The target is the SLBB domain protein from Leptospira.

Target sequence: MFLKITKYLVAGLIVSCFAFYLKEHPEIRNHIYTPEMIEVSIKGPVKHPGVYNLESGSTGRDLIEKAGGLLPGASVKIEENGLNQLLVDGQALDLGKR

Starting minibinder sequence: QLLYSIQKNANKFITDMVIKEIEEELRKKNPEAFEQQLKVRKKNVIKQSKKLDKIFDSITSSVLSLD

Every structure and ranking here comes from computed predictions of the interface, and none from measured binding.

## Step 1: Positions 17 and 59

What happens when the binder changes from M to Q at position 17 and I to W at position 59? The predicted effect is strongly negative, so the starting design remains the current lead. M17 had rested against the target's K23 and R29, and I59 against its I14. The variant has no reliable modelled placement. Tryptophan may be too bulky here, but either substitution could be responsible.

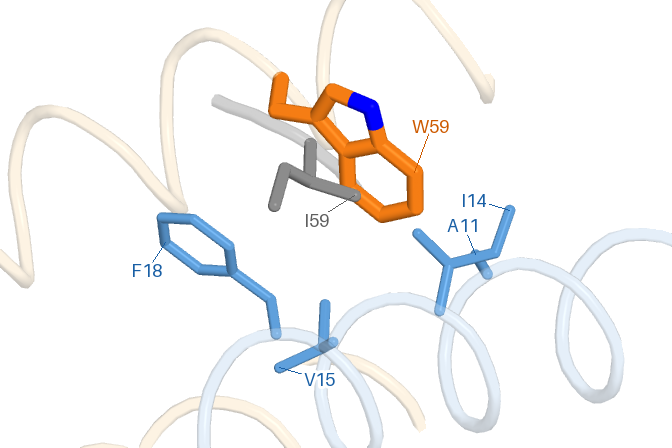
I to W at binder position 59, with the old side chain gray, the new one orange, and target A11, I14, V15 and F18 blue. Here and below, any dashes link polar atoms that lie close in one sampled model; the discussion ignores those that don't recur across predictions.

## Step 2: Positions 40 and 56

How do V to L at position 40 and F to Y at position 56 fare? The design ranks lower and is dropped. Valine fits against target S56, G57 and L86, which the longer leucine only grazes. Tyrosine keeps phenylalanine's contacts with target V15 and F18, but its hydroxyl may be unwelcome on that nonpolar surface.

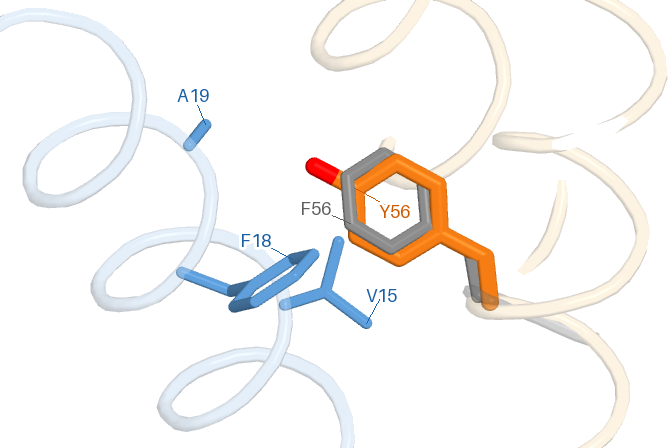
F to Y at binder position 56, beside target V15, F18 and A19.

## Step 3: Positions 10 and 34

What about A to N at position 10 with F to A at position 34? This pair ranks higher and becomes the current lead. A10 hardly reached target V15 and A19, whereas asparagine settles against A19, perhaps filling a gap. Position 34 has no lasting target contact either way. Elsewhere, binder K29 gains a salt bridge to target E65, and neither substitution can be credited alone.

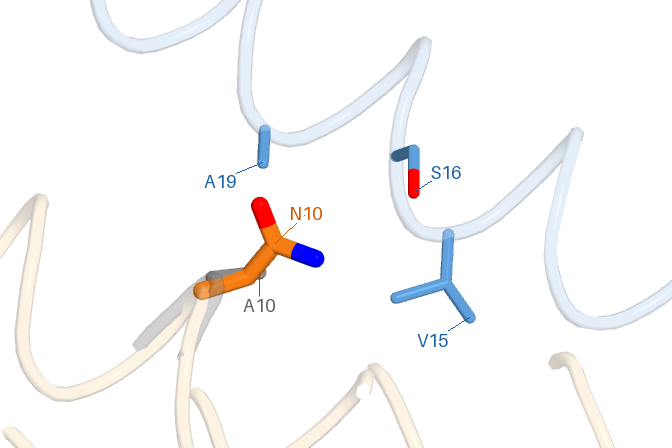
A to N at binder position 10, near target V15, S16 and A19.

## Step 4: Positions 9 and 54

Where do N to A at position 9 and K to S at position 54 leave the design? It ranks below the current lead, and neither substitution is kept. These positions make no persistent contact with the target before or after, so the contacts do not explain the decline.

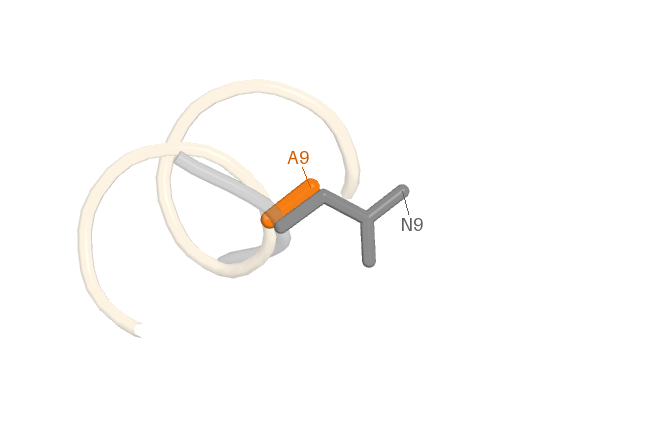
N to A at binder position 9, with no target residue near enough to draw.

## Step 5: Positions 44 and 48

What follows from N to R at position 44 and Q to V at position 48? The ranking falls steeply, and the current lead stands. N44 had hydrogen-bonded to the backbone of target T34, while Q48 bonded to T34 and lay against target Y33. The new complex cannot be modelled with confidence. Valine's side chain cannot hydrogen-bond and arginine is much longer than asparagine, so the pair plausibly disrupts a close polar fit.

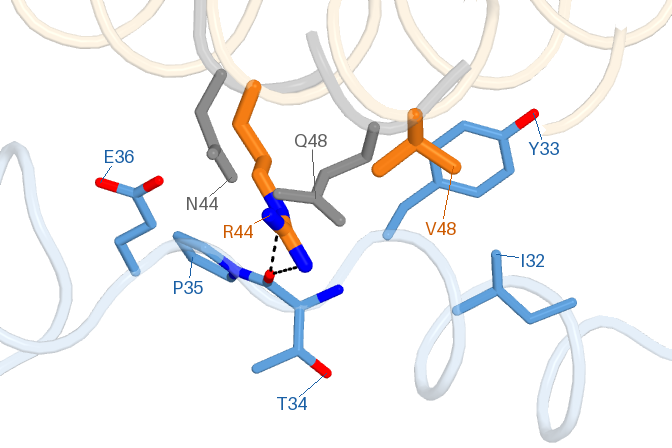
N to R at binder position 44 and Q to V at position 48, along target residues I32 to E36.

## Step 6: Positions 18 and 64

How does the design respond to V to F at position 18 and L to M at position 64? The predicted effect is negative, and both are set aside. Phenylalanine meets target Y33 as valine did. Methionine retains leucine's contacts with target K7 and Y8 and adds a backbone hydrogen bond to K7. These contacts give no clear reason for the loss, a reminder that an extra bond need not improve a design.

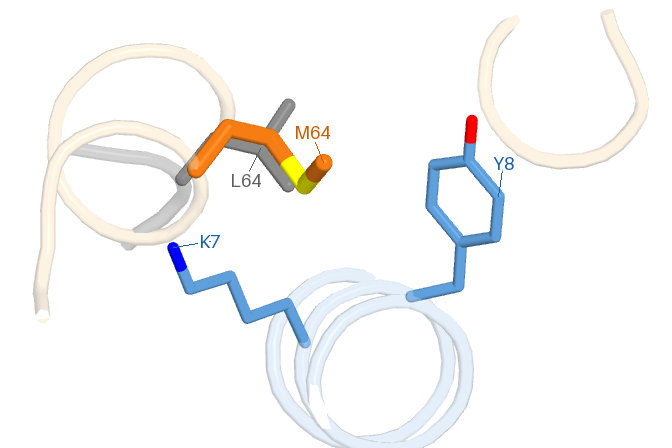
L to M at binder position 64, next to target K7 and Y8.

## Step 7: Positions 13, 49 and 64

What comes of F to Q at position 13, S to D at position 49 and L to A at position 64? Together they rank far lower and are discarded. Q13 still touches target K23 and adds a hydrogen bond to it, while position 49 still only brushes target Y33. Alanine makes a backbone bond to target K7 but gives up leucine's packing against K7 and Y8. Binder I14 and T15 also lose hold of Y33, so the damage may be spread over several sites.

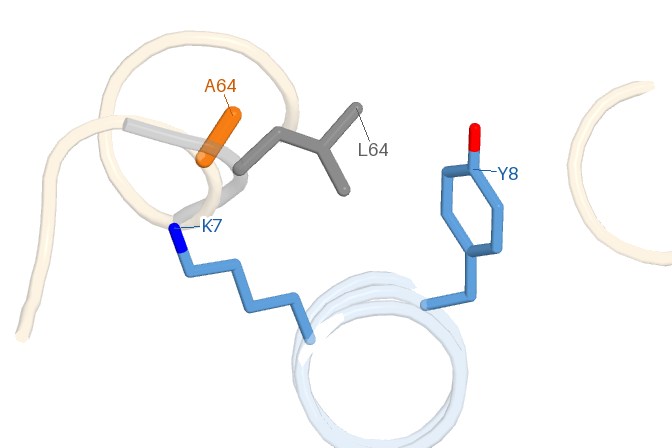
L to A at binder position 64, next to target K7 and Y8.

## Step 8: Positions 32 and 67

What is the effect of E to Q at position 32 and D to M at position 67? The ranking is essentially unchanged, and the current lead stays. Glutamine preserves the hydrogen bond to target N84, suggesting that this bond needs no charge. Where aspartate skimmed target K7, methionine lies against T6, K7 and V10 and makes a backbone bond to K7. Binder V63 and L66 lose their own K7 contacts, which may cancel the gain.

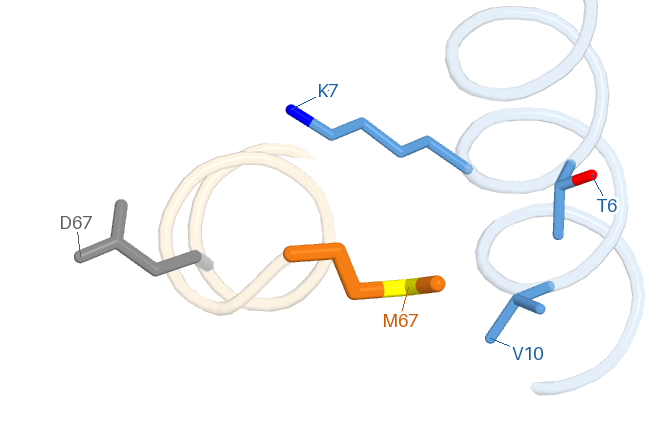
D to M at binder position 67, with target T6, K7 and V10.

## Step 9: Positions 36, 38 and 62

How do Q to A at position 36, L to F at position 38 and S to F at position 62 compare with the current lead? Their predicted effect is positive, and all three carry forward. Alanine touches target L86 as glutamine did, and positions 38 and 62 remain without steady target contacts. Binder R41 gains a hydrogen bond to target S58. The benefit may be indirect, perhaps through alanine's preference for helices, but the contacts do not settle its source.

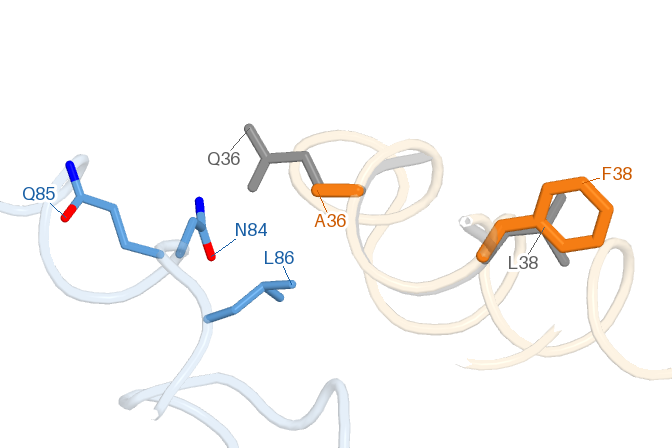
Q to A at binder position 36 and L to F at position 38, with target N84, Q85 and L86.

## Step 10: Positions 1 and 10

What happens with Q to D at position 1 and N to H at position 10? The variant ranks higher and takes over as the current lead. Position 1 loses its contact with target Y8. Histidine keeps asparagine's hydrogen bond to target S16 and its contact with A19, and now also packs against S16. A ring offering both polarity and surface may suit this spot, although its contribution is not isolated.

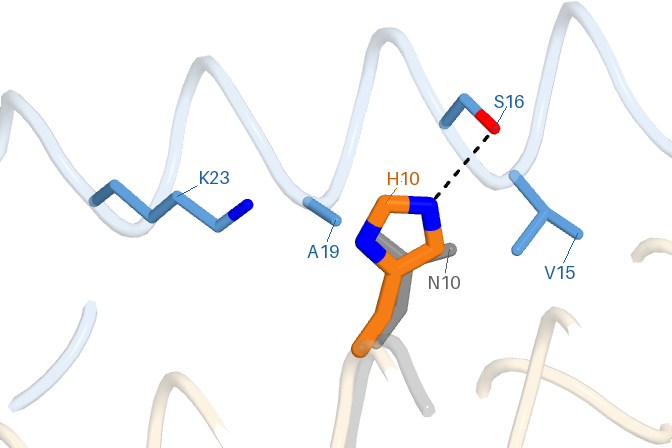
N to H at binder position 10, near target V15, S16, A19 and K23.

## Step 11: Positions 30, 56 and 59

Which way do N to Q at position 30, F to I at position 56 and I to A at position 59 move the ranking? It moves far lower, and none is retained. N30 had hydrogen-bonded to target N84, while F56 and I59 together covered target I14, V15 and F18. No dependable structure emerges for the complex. Shrinking two neighbouring hydrophobic side chains probably leaves that patch poorly covered, though the loop substitution may contribute.

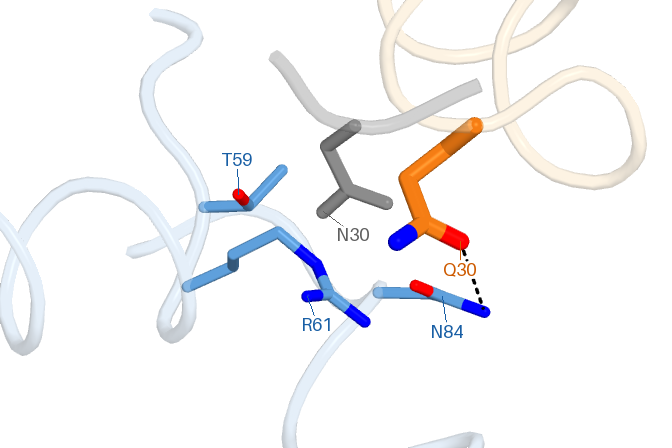
N to Q at binder position 30, with target T59, R61 and N84.

## Step 12: Positions 15, 29 and 41

What results from T to S at position 15, K to E at position 29 and R to P at position 41? The predicted effect is sharply negative, leaving the current lead in place. T15 had hydrogen-bonded to target Y33, and K29 and R41 had formed salt bridges with target D62 and E55, respectively. How the variant sits is uncertain. Glutamate could repel D62, while proline removes arginine's charge and probably distorts the binder's second helix.

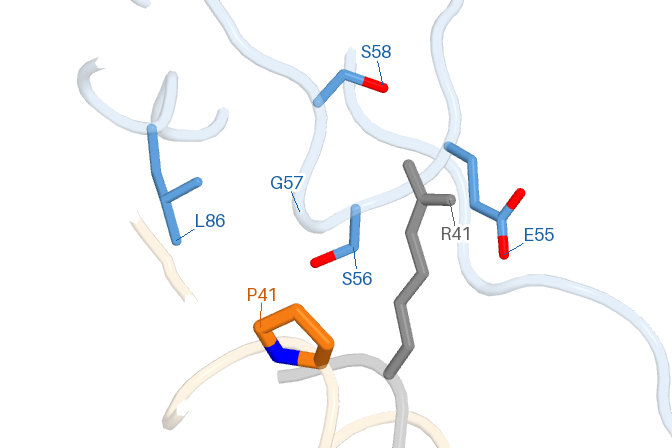
R to P at binder position 41, overlaid on the earlier design's pose, with target E55, S56, G57, S58 and L86.

## Step 13: Positions 13, 59 and 66

How does the binder fare with F to I at position 13, I to V at position 59 and L to E at position 66? It ranks much lower, so all three are dropped. Position 13 still meets target K23. Valine reaches only target I14, where isoleucine also reached V15 and F18. E66 loses the backbone bond to target K7 and scarcely contacts it despite their opposite charges. Both losses could matter.

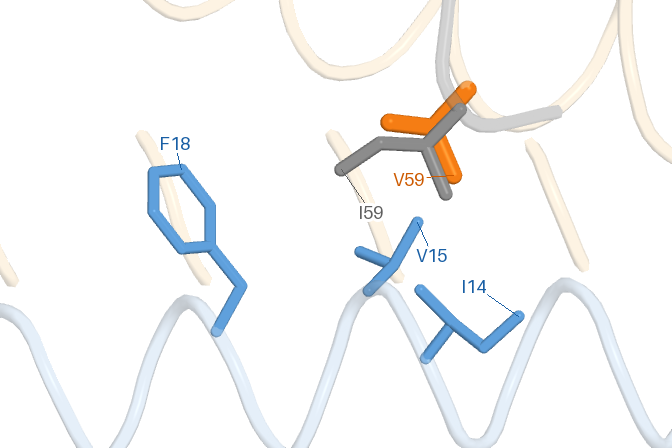
I to V at binder position 59, beside target I14, V15 and F18.

## Step 14: Positions 6 and 36

What do I to M at position 6 and A to G at position 36 bring? The predicted effect is about neutral, and neither is adopted. Isoleucine only grazed target S16, whereas methionine rests on target G12 and V15. Glycine, meanwhile, gives up most of alanine's contact with target L86. A gain on one helix may offset a loss on the other.

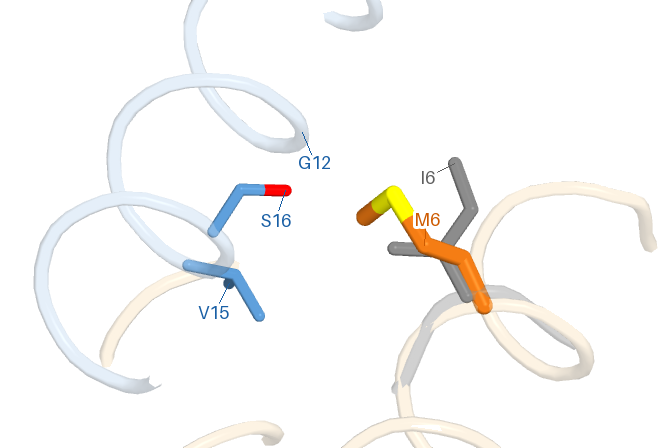
I to M at binder position 6, near target G12, V15 and S16.

## Step 15: Positions 30, 63 and 66

Where does the design land after N to D at position 30, V to I at position 63 and L to Q at position 66? It ranks far below the current lead and is set aside. Isoleucine adds target I14 to valine's contacts with V10 and A11, and Q66 keeps the backbone bond to target K7. However, binder positions 30 and 32 both lose their hydrogen bonds to target N84, and K29 loses its salt bridge to target D62. A new negative charge near this acidic region may unsettle the loop.

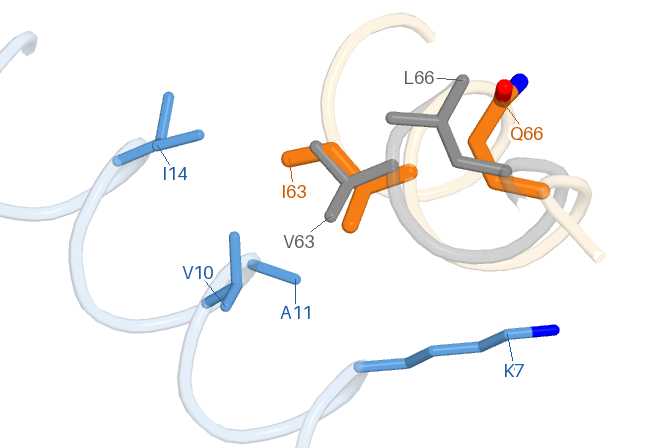
V to I at binder position 63 and L to Q at position 66, with target K7, V10, A11 and I14.

## Step 16: Positions 41 and 48

What if the binder takes R to M at position 41 and Q to M at position 48? The predicted effect is large and negative, and the pair is rejected. Arginine's salt bridge to target E55 and hydrogen bonds to S56 and S58 vanish, with no steady contact replacing them. M48 lies against target R29, I32 and Y33 but lacks glutamine's bond to T34. The binder also shifts, and its H10 loses packing against target S16 and A19, suggesting that the polar contacts help hold it in register.

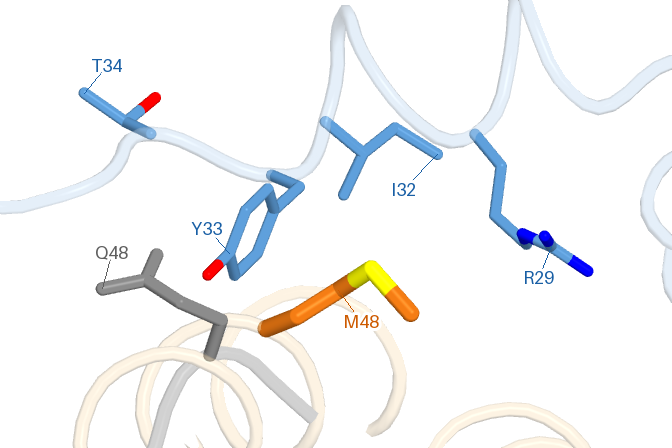
Q to M at binder position 48, with target R29, I32, Y33 and T34.

## Step 17: Positions 37 and 56

How does Q to M at position 37 combine with F to Y at position 56? The result ranks far lower and is not kept. Methionine stays against target T59 and L86 and touches G57, but cannot make glutamine's hydrogen bond to the G57 backbone. Tyrosine again meets target V15 and F18. It also featured in the decline at step 2, which casts suspicion on it, though it is not tested alone in either step.

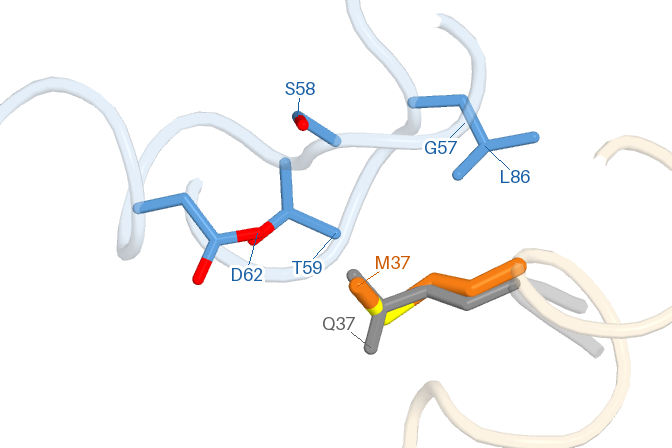
Q to M at binder position 37, near target G57, S58, T59, D62 and L86.

## Step 18: Positions 48 and 63

What is the outcome of Q to L at position 48 and V to E at position 63? The predicted effect is strongly negative, and the current lead is retained. Q48 had engaged target Y33 and T34, while V63 sat against target V10 and A11. No trustworthy arrangement is predicted for the variant. Leucine cannot supply the side-chain bond to T34, and glutamate would bring charge to a nonpolar patch, so either could explain the fall.

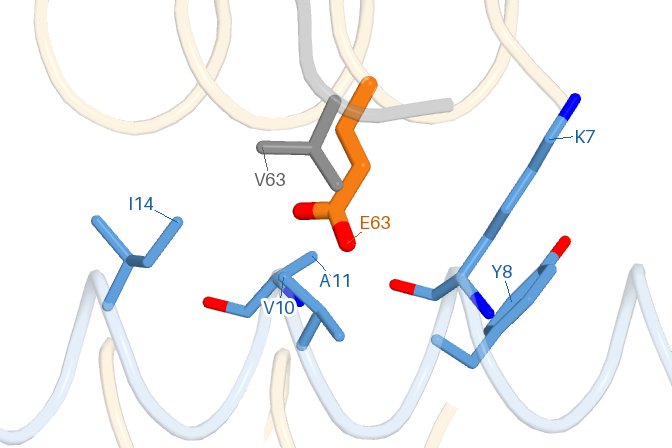
V to E at binder position 63, overlaid on the earlier design's pose, with target K7, Y8, V10, A11 and I14.

## What the predictions favor

The best design is the one from step 10, which ranks far higher than the start. It carries Q to D at position 1, A to H at position 10, F to A at position 34, Q to A at position 36, L to F at position 38 and S to F at position 62.

Final sequence: DLLYSIQKNHNKFITDMVIKEIEEELRKKNPEAAEAQFKVRKKNVIKQSKKLDKIFDSITSFVLSLD

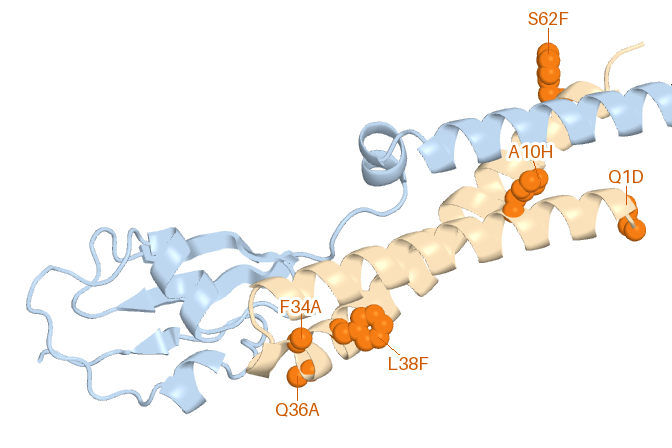
The whole final complex, with the target pale blue, the binder pale orange and the side chains that differ from the start as orange spheres.

Because substitutions always come in groups, the preferences at single positions are inferences. Along the target's helix from K7 to K23, the predictions favor hydrophobic cover from binder F13, I14, F56, I59, V63 and L64. At position 10 they favor a side chain such as histidine that can both pack and hydrogen-bond near target S16 and A19.

Farther along the target, they favor well-placed polar groups. Binder T15, N44, Q48 and K51 hydrogen-bond to target Y33 or T34, Q37 bonds to the backbone of target G57, and N30 and E32 bond to target N84. Binder R41 and K29 offer positive charges to target E55 and D62, while binder E21 pairs with target R29.

The predictions argue against trading the polar side chains at positions 37, 41 and 48 for nonpolar ones, placing acids at positions 29, 30 or 63, and putting proline in the second helix. They also disfavor the changes in size or polarity tried at positions 56, 59 and 64, where the original phenylalanine, isoleucine and leucine appear to suit the target best.